# An Antibody Fv Against a Single-Stranded DNA-Binding Protein

The surface our antibody covers is made mostly of beta strands and their connecting loops, with charged, polar and hydrophobic side chains close together. It belongs to a single-stranded DNA-binding protein from an Actinomycetes bacterium. Every structure here, and every gain, loss or tie, is computed rather than measured.

Here is the target: MNGLNQFVLLGNLSRDPEIKYTNEGLAITDLRIAVNKRWRDKDGNENENVDFFNVTAWNRLAENCAGKLKKGDRVIISGRLNHRSFDTKDGKKINIMNIVADVVAPSLEFSLPDLSSENNALSESADSEVRLD

And here is our starting Fv: VH: EVQLVESGGGLVQPGGSLRLSCAASGFTFNLYDMHWVRQAPGKGLEWVAAIRIIDGLTYYADSVKGRFTISADTSKNTAYLQMNSLRAEDTAVYYCSRSESWTVLDVWGQGTLVTVSS VL: DIQMTQSPSSLSASVGDRVTITCRASQDISSYLAWYQQKPGKAPKLLIYSASSLESGVPSRFSGSRSGTDFTLTISSLQPEDFATYYCQQDLYIPFTFGQGTKVEIK

Predicted starting complex, target first:
């Protein structure tokens, strides 16, 4: 019986990915993804929040991401949550949850020329703050 | 101000255990990686271990793998190095340092001395 | 593990001299190399990252360069405060190995 473990993010890289290689020779890179959201509160004020996610890429995907992506690039990531637990020697149990990328794709949402008009409120409400930099 | 302060060094017998602490302040702890680097008396620098704070991913030098455990407590902004089965060659000043994306050790603590001797 | 071989092991130079320290990687590490300065009794201090990028607050007399697997730290005009030991570190392959160090002494 198969379960489902899928995690999907759309956002902007908050830093350049850097490639590293483990002791076993596996490529690894971190993708730090900024996910913006905006809302209007009861008083009509515009609010915004940015969540940061760290996504691990491995092997050829890691090398491709580090070689082709830069800070500010907008990407969609499909991956999975990886749960690990282990006991420390002093008897504590540690649980770790990390996101592992299966697919990383550039987003054409804001391709050049700009797909949105200068009067489009949806363009301003999109998760474009990191990209404008 | 960004600061790292190590503690927990001391004299321990071979085969013993010791836990080092690295208290961090002045920056958002969980956005960084923490490293331990050691320097034996009169010798050069040796990288020991690192932890990515946000998700706990760890790596170790072969010389300490299986004996040392790096960990972190984000509620205390503190990284730890648990050292077990200590040997004379583990005698060193132990520095903690931080990085962003596993690279560039831009801030270092003052170091704490560990002496493994009978 | 990647071996980082520094040369020379030590050198003596006068204030105002141009000083060159080299570091050779045992295999290709691209530009994933940093240089650190350590004064006696002190923690190391980052000088150069990514082979040639100068860390904020480091004097412009320090520079780094790469040719293949050979990396060079240059001090264009040695100052009295530059008396220290210098270490290279590769940060591409775990474990992130250091060179053995170069001690710079002022005559």
């Amino acid at each position: 019986m198969n379960g489902l473990n899928q995690f999907v993010l759309l956002g902007n890289l908050s830093r350049d990915p850097e490639i590293k290689y483990t002791n076993e020779g596996l490529a690894i890179t971190d993708l730090r993804i900024a996910v913006n959201k905006r809302w209007r509160d009861k008083d009509g004020n515009e609010n915004e929040n940015v969540d940061f996610f760290n996504v691990t890429a491995w092997n050829r995907l890691a090398e491709n991401c580090a070689g082709k992506l830069k800070k500010g690039d907008r990407v969609i990531i499909s991956g999975r949550l990886n749960h690990r637990s282990f006991d420390t020697k002093d008897g504590k149990k540690i649980n770790i949850m990390n996101i592992v990328a299966d697919v990383v794709a550039p987003s054409l949402e804001f391709s050049l020329p700009d797909l949105s008009s200068e009067n489009n409120a949806l363009s301003e409400s999109a998760d474009s703050e990191v990209r404008l930099d | 101000e960004v600061q790292l302060v190590e503690s927990g060094g001391g004299l321990v017998q071979p085969g013993g255990s010791l836990r080092l602490s690295c208290a961090a302040s002045g920056f958002t702890f969980n956005l960084y990686d923490m490293h331990w680097v050691r320097q034996a008396p009169g010798k050069g620098l040796e990288w020991v271990a690192a932890i990515r704070i946000i998700d706990g991913l760890t790596y170790y030098a072969d010389s300490v793998k299986g004996r040392f455990t790096i960990s972190a407590d984000t509620s205390k902004n503190t990284a730890y190095l648990q050292m077990n089965s200590l040997r004379a060659e583990d005698t060193a000043v132990y520095y903690c340092s931080r990085s962003e994306s596993w690279t560039v050790l831009d801030v270092w603590g003052q170091g704490t001395l560990v002496t493994v001797s009978s | 593990d990647i071996q980082m071989t520094q040369s020379p092991s030590s050198l003596s130079a006068s204030v105002g001299d141009r000083v060159t320290i080299t570091c050779r990687a045992s295999q290709d590490i691209s530009s994933y190399l940093a240089w650190y300065q350590q004064k006696p009794g002190k923690a190391p201090k980052l000088l150069i990252y990514s082979a040639s990028s100068l860390e904020s607050g480091v004097p412009s007399r320090f520079s780094g360069s790469r040719s293949g697997t050979d990396f060079t730290l240059t001090i264009s005009s040695l100052q009295p405060e530059d008396f220290a030991t210098y270490y290279c570190q590769q940060d591409l392959y775990i474990p992130f190995t250091f060179g053995q160090g170069t001690k710079v002494e002022i005559k």

Binder residues carry H: or L: for the heavy or light chain, and target residues have no prefix. Numbering runs sequentially along each chain. Each variant is built on the best design so far, the baseline, and compared with it.

## The second heavy-chain loop and the light-chain loops

We begin with H:arginine 52 to methionine and L:tyrosine 93 to phenylalanine. The arginine forms a salt bridge with Asp30 and a hydrogen bond with Thr56, while the tyrosine rests against Tyr21. The pair is worth a look, because it is predicted to impair binding. No reliable pose emerges, so we can only suspect the missing charge. We keep the starting design.

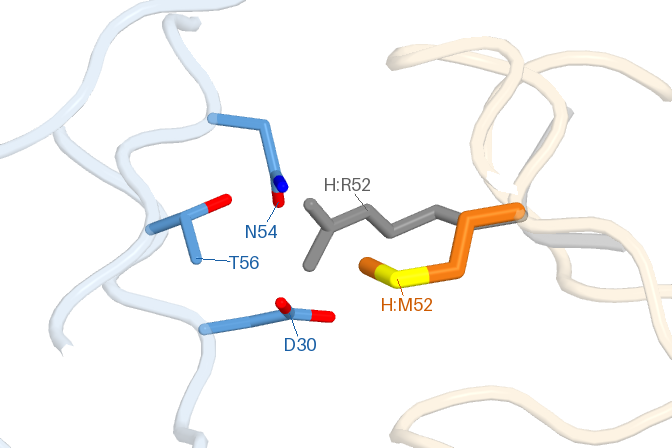
H:arginine 52 to methionine, laid onto the earlier pose near Asp30, Asn54 and Thr56, with the old side chain gray, the new one orange and target residues blue. In every panel, a dashed line is a polar contact in that particular model; the discussion ignores those that don't recur across predictions.

Next come H:glycine 56 to asparagine and L:tyrosine 32 to tryptophan. The glycine grazes Arg84 and Ile96; the tyrosine lies against Glu18 and Ile19, hydrogen-bonding to the latter's backbone. In the modelled complex, this is an affinity-reducing change, and we drop it. Either larger side chain might fit poorly, but the pose is too uncertain to tell.

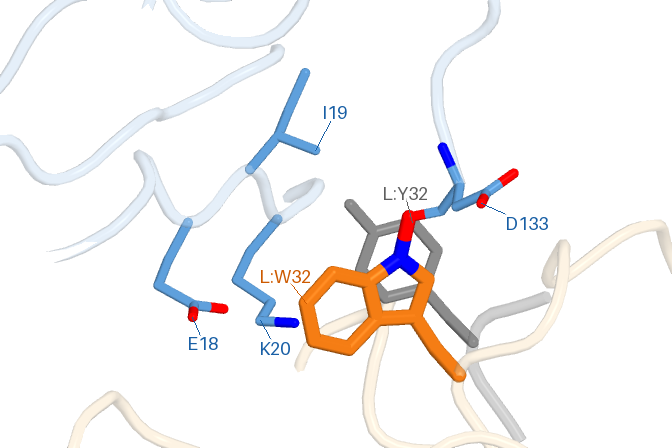
L:tyrosine 32 to tryptophan, beside Glu18, Ile19 and Lys20.

Now take H:isoleucine 54 to tyrosine with H:aspartate 55 to tryptophan. The isoleucine has no stable contact, and the aspartate leans on Asn98. Per the model, the pair probably boosts affinity. H:Tyr54 meets Ile96 and Asn98, while H:Trp55 spreads over Thr56, Asn82, Asn98 and Val100, its backbone hydrogen-bonding to Arg84. The rings plausibly help by covering uncharged strand surface, and both enter the baseline.

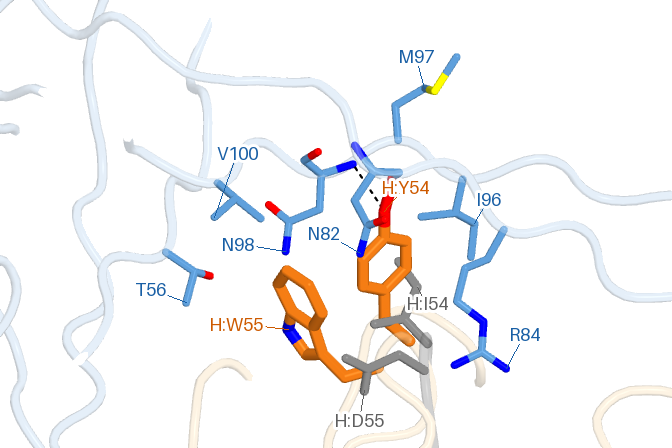
H:aspartate 55 to tryptophan and H:isoleucine 54 to tyrosine near Thr56, Asn82, Ile96 and Asn98, with the old binder laid onto the new pose.

Here we examine L:aspartate 91 to phenylalanine. The aspartate holds Lys20 through a salt bridge and a backbone hydrogen bond. Predicted binding is greatly diminished, so the aspartate stays. There is no dependable pose, but a bulky neutral ring presumably deprives the lysine of its countercharge.

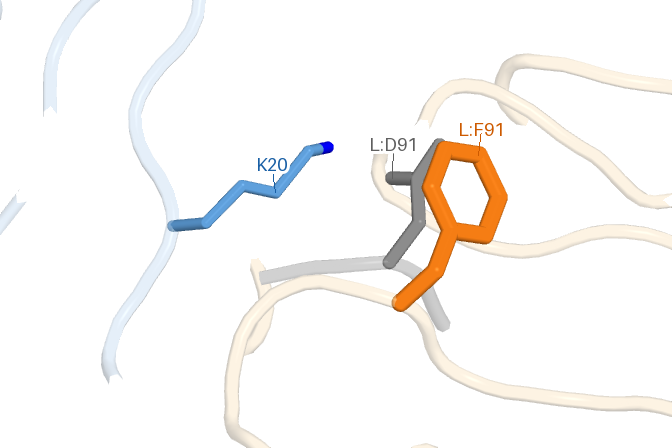
L:aspartate 91 to phenylalanine, next to Lys20.

Consider H:tyrosine 54 to asparagine with L:serine 30 to arginine. The tyrosine sits on Ile96 and Asn98; the serine has no lasting partner. In terms of computed binding, this improves on the baseline and replaces it. H:Asn54 makes a backbone hydrogen bond to Asn98, L:Arg30 just brushes Ile19, and two contacts with Asn23 disappear elsewhere. These contacts don't readily explain the gain, and neither substitution can claim it alone.

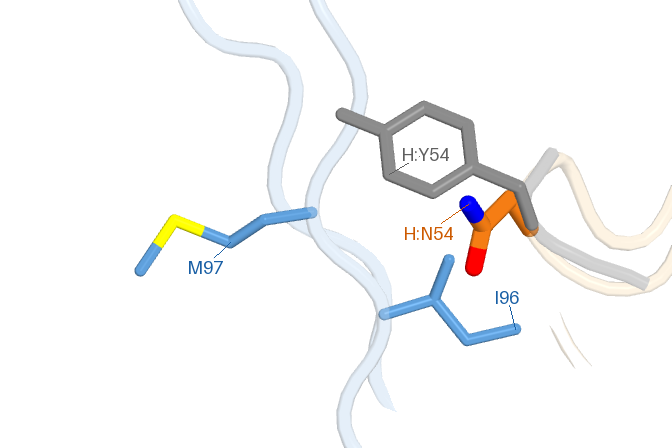
H:tyrosine 54 to asparagine near Ile96 and Met97, with the old binder laid onto the new pose.

## The Phe86 patch and the strand around Lys20

We turn to H:asparagine 30 to proline and H:threonine 103 to serine. The asparagine makes no consistent contact, and the threonine hydrogen-bonds to Lys20. The calculation suggests much better binding, and we carry both forward.

H:Pro30 settles against Phe86, and H:Ser103 preserves the bond to Lys20. Elsewhere H:Leu31 reaches Ile96 and backbone hydrogen bonds form to Arg84 and Asn23, although H:Glu100 loses its salt bridge to Arg15. Proline may steady its loop against the hydrophobic patch, but we cannot separate its effect from the serine's.

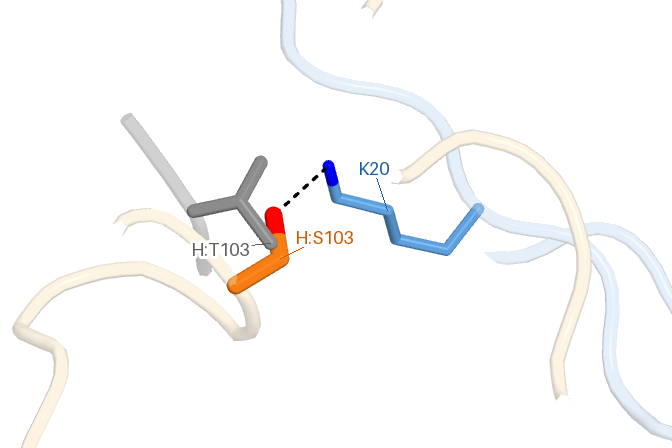
H:threonine 103 to serine, beside Lys20.

What about H:asparagine 54 to tyrosine, on its own? The asparagine currently touches Ile96 and hydrogen-bonds to Arg84 and Asn98. This reversal deserves a look, because it improves predicted binding, giving us a new baseline.

The tyrosine nestles among Asn82, Arg84, Phe86, Ile96 and Asn98, with hydrogen bonds to Asn82, Arg84 and Asn98, and H:Pro30 gains Ile94 and Ile96. Earlier, a variant removing this tyrosine came out ahead. Perhaps the intervening substitutions let the ring sit better, or perhaps L:Arg30 masked a cost.

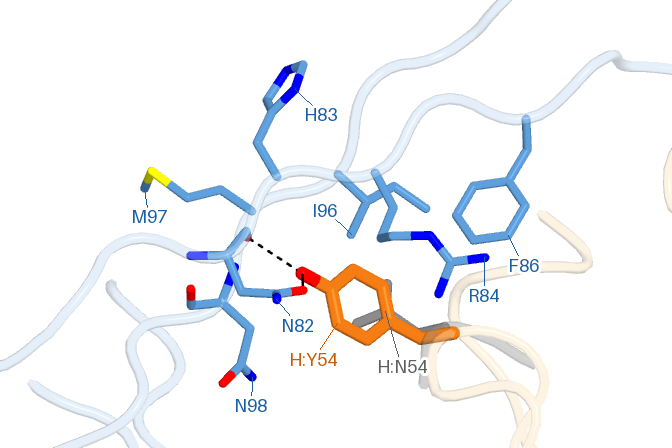
H:asparagine 54 to tyrosine, among Asn82, Arg84, Phe86, Ile96 and Asn98.

Now we pair H:proline 30 to tryptophan with L:leucine 92 to phenylalanine. The proline covers Phe86, Ile94 and Ile96; the leucine touches Ile19 and Tyr21 and bonds backbone to backbone with Tyr21. For the modelled complex, this is a strongly affinity-reducing change, and we keep neither.

H:Trp30 retains the proline's partners, while L:Phe92 holds Tyr21 but loses Ile19. H:Leu31 also leaves Ile96, and H:Tyr54 loses its hydrogen bonds to Asn82, so the added bulk may unsettle neighboring contacts.

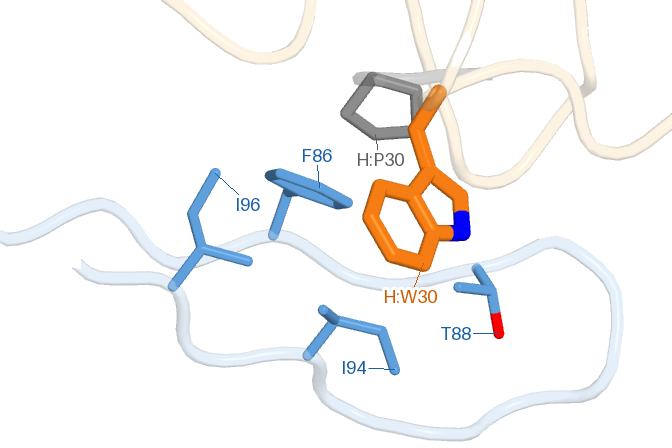
H:proline 30 to tryptophan, with Phe86, Thr88, Ile94 and Ile96.

Next are H:tyrosine 54 to valine and H:glutamate 100 to phenylalanine. The tyrosine has its network around Asn82 and Asn98, while the glutamate only skims Arg15. According to the model, the pair probably lowers affinity, so the baseline stands.

H:Val54 keeps just Ile96 and the backbone bond to Arg84. H:Phe100 meets Arg32 and makes a backbone hydrogen bond to Arg15, but the hydrogen bonds from H:Ser101 to Glu18 and H:Ser103 to Lys20 go. Losses at either site could be responsible.

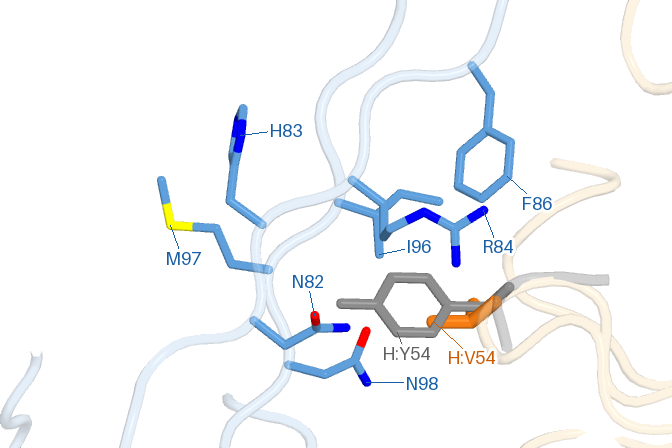
H:tyrosine 54 to valine, facing Asn82, Arg84, Phe86, Ile96 and Asn98.

## Around Tyr21, Thr22 and Asp30

Here we examine H:tyrosine 59 to leucine, where the ring lies against Thr22. Computed binding is sharply diminished, and we retain the tyrosine. Leucine still touches Thr22, while H:Trp102 loses Ile28 and H:Leu57 gains Trp58. The ring may support the surrounding packing, though these small shifts hardly explain so large a drop.

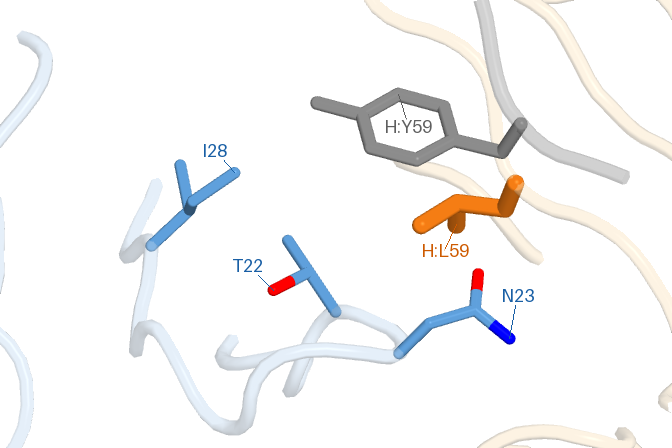
H:tyrosine 59 to leucine, near Thr22, Asn23 and Ile28.

Take H:arginine 52 to proline with L:leucine 92 to methionine. The arginine pairs with Asp30, and the leucine contacts Ile19 and Tyr21. In predicted binding, this is neither a gain nor a loss, and the baseline stays.

H:Pro52 has no stable partner, and L:Met92 keeps only Tyr21. However, H:Trp55, H:Leu57 and H:Trp102 all gain contact with Trp58, which may offset the lost salt bridge.

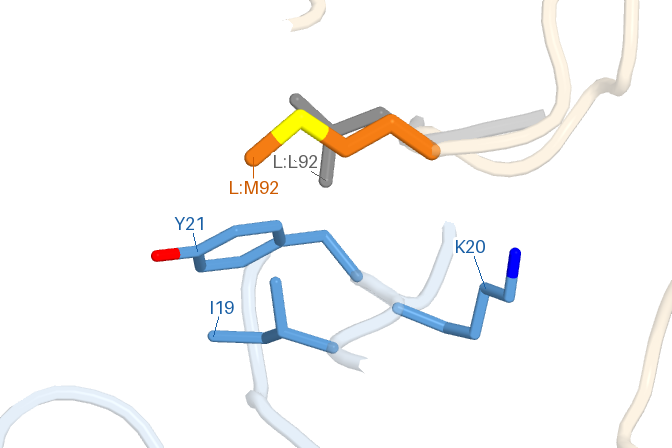
L:leucine 92 to methionine, alongside Ile19, Lys20 and Tyr21.

Now try H:arginine 52 to tyrosine with L:isoleucine 94 to tyrosine. Again the arginine pairs with Asp30; the isoleucine touches Thr22 and Asn23 and shares a backbone hydrogen bond with Tyr21. The calculation suggests poorer binding, so we set the pair aside.

H:Tyr52 scarcely reaches Lys20 and Ile28, and L:Tyr94 keeps Tyr21 and Thr22 but loses Asn23, as does H:Tyr60. New packing on Trp58 appears again, but perhaps cannot cover losses at both Asp30 and Asn23.

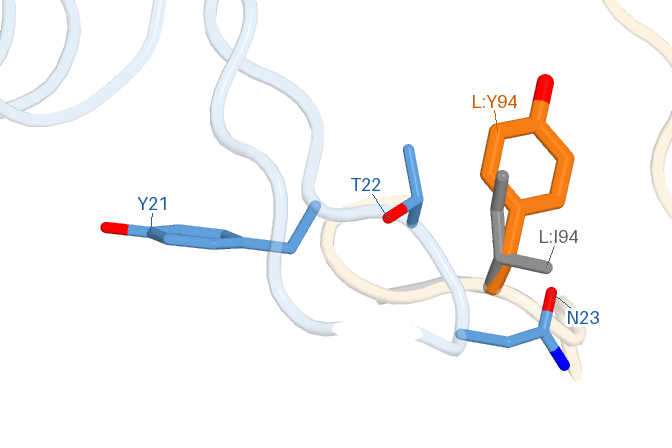
L:isoleucine 94 to tyrosine, beside Tyr21, Thr22 and Asn23.

## The third loop of each chain

We come to H:serine 101 to threonine and L:isoleucine 94 to valine. The serine hydrogen-bonds to Glu18, and the isoleucine runs along Tyr21, Thr22 and Asn23. This variant is worth a look, because it leaves predicted binding about where it was. Threonine keeps the bond and adds packing on Glu18, while valine preserves the isoleucine's contacts, which likely explains the tie. The baseline is unchanged.

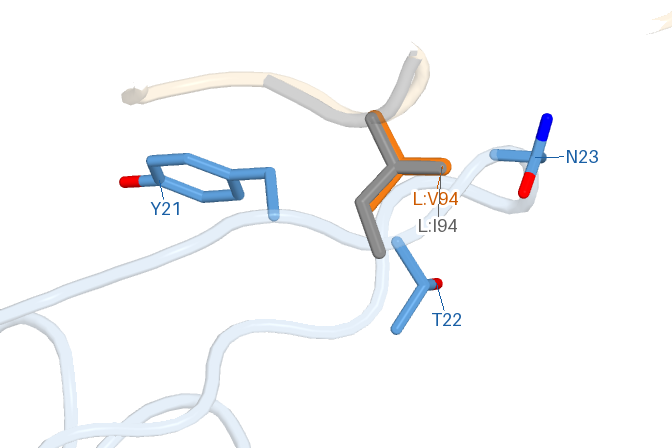
L:isoleucine 94 to valine, beside Tyr21, Thr22 and Asn23.

Now H:serine 101 to threonine comes with L:phenylalanine 96 to isoleucine. The serine bonds to Glu18, and the phenylalanine presses against Lys20. In the computed complex, this is an affinity-reducing change, and we adopt neither.

H:Thr101 now touches Asp30 instead, L:Ile96 makes no persistent contact, and H:Ser103 loses its bond to Lys20. Since threonine is tolerated in the previous variant, suspicion falls on the missing ring.

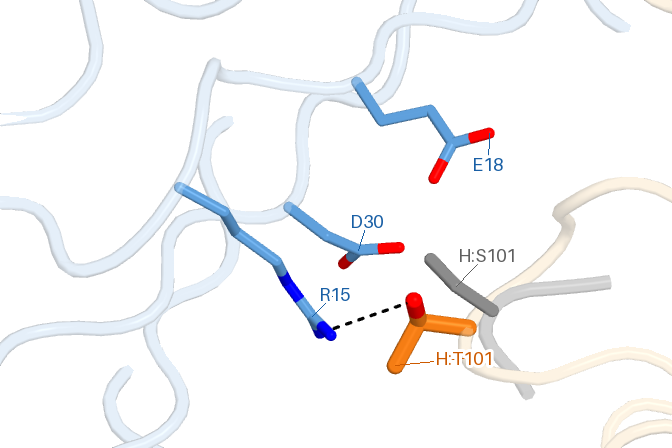
H:serine 101 to threonine, with Arg15, Glu18 and Asp30.

## The whole interface

The best design combines H:Pro30, H:Tyr54, H:Trp55, H:Ser103 and L:Arg30. It is predicted to bind far better than the start, with a confidently modelled interface.

Here is its sequence: VH: EVQLVESGGGLVQPGGSLRLSCAASGFTFPLYDMHWVRQAPGKGLEWVAAIRIYWGLTYYADSVKGRFTISADTSKNTAYLQMNSLRAEDTAVYYCSRSESWSVLDVWGQGTLVTVSS VL: DIQMTQSPSSLSASVGDRVTITCRASQDIRSYLAWYQQKPGKAPKLLIYSASSLESGVPSRFSGSRSGTDFTLTISSLQPEDFATYYCQQDLYIPFTFGQGTKVEIK

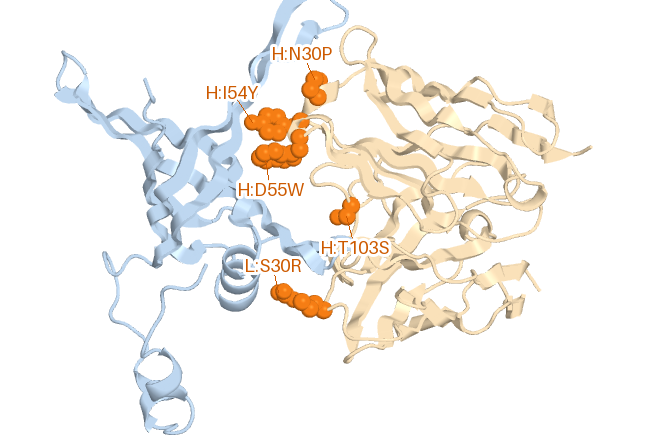
The final complex, with the target pale blue, the binder pale orange and side chains that differ from the start as orange spheres.

So what does this target want? Across Phe86, Ile96 and Asn98, the predictions favor compact H:Pro30 together with aromatics at H:54 and H:55. Only the tyrosine, which both packs and hydrogen-bonds, shows its benefit in isolation.

Around Lys20, they favor a negative charge at L:91, a small hydroxyl side chain at H:103 and probably a ring at L:96. Along Tyr21 and Thr22, they favor tyrosine at H:59 and moderately sized aliphatic residues at L:92 and L:94, whose backbones pair with the target strand. Arginine suits H:52, though its salt bridge appears replaceable.

The clearest things to avoid, by these predictions, are trading L:Asp91 for a hydrophobic ring and H:Tyr59 for leucine. With less certainty, since they come in pairs, large aromatics at H:30, L:92 and L:94 are disfavored too.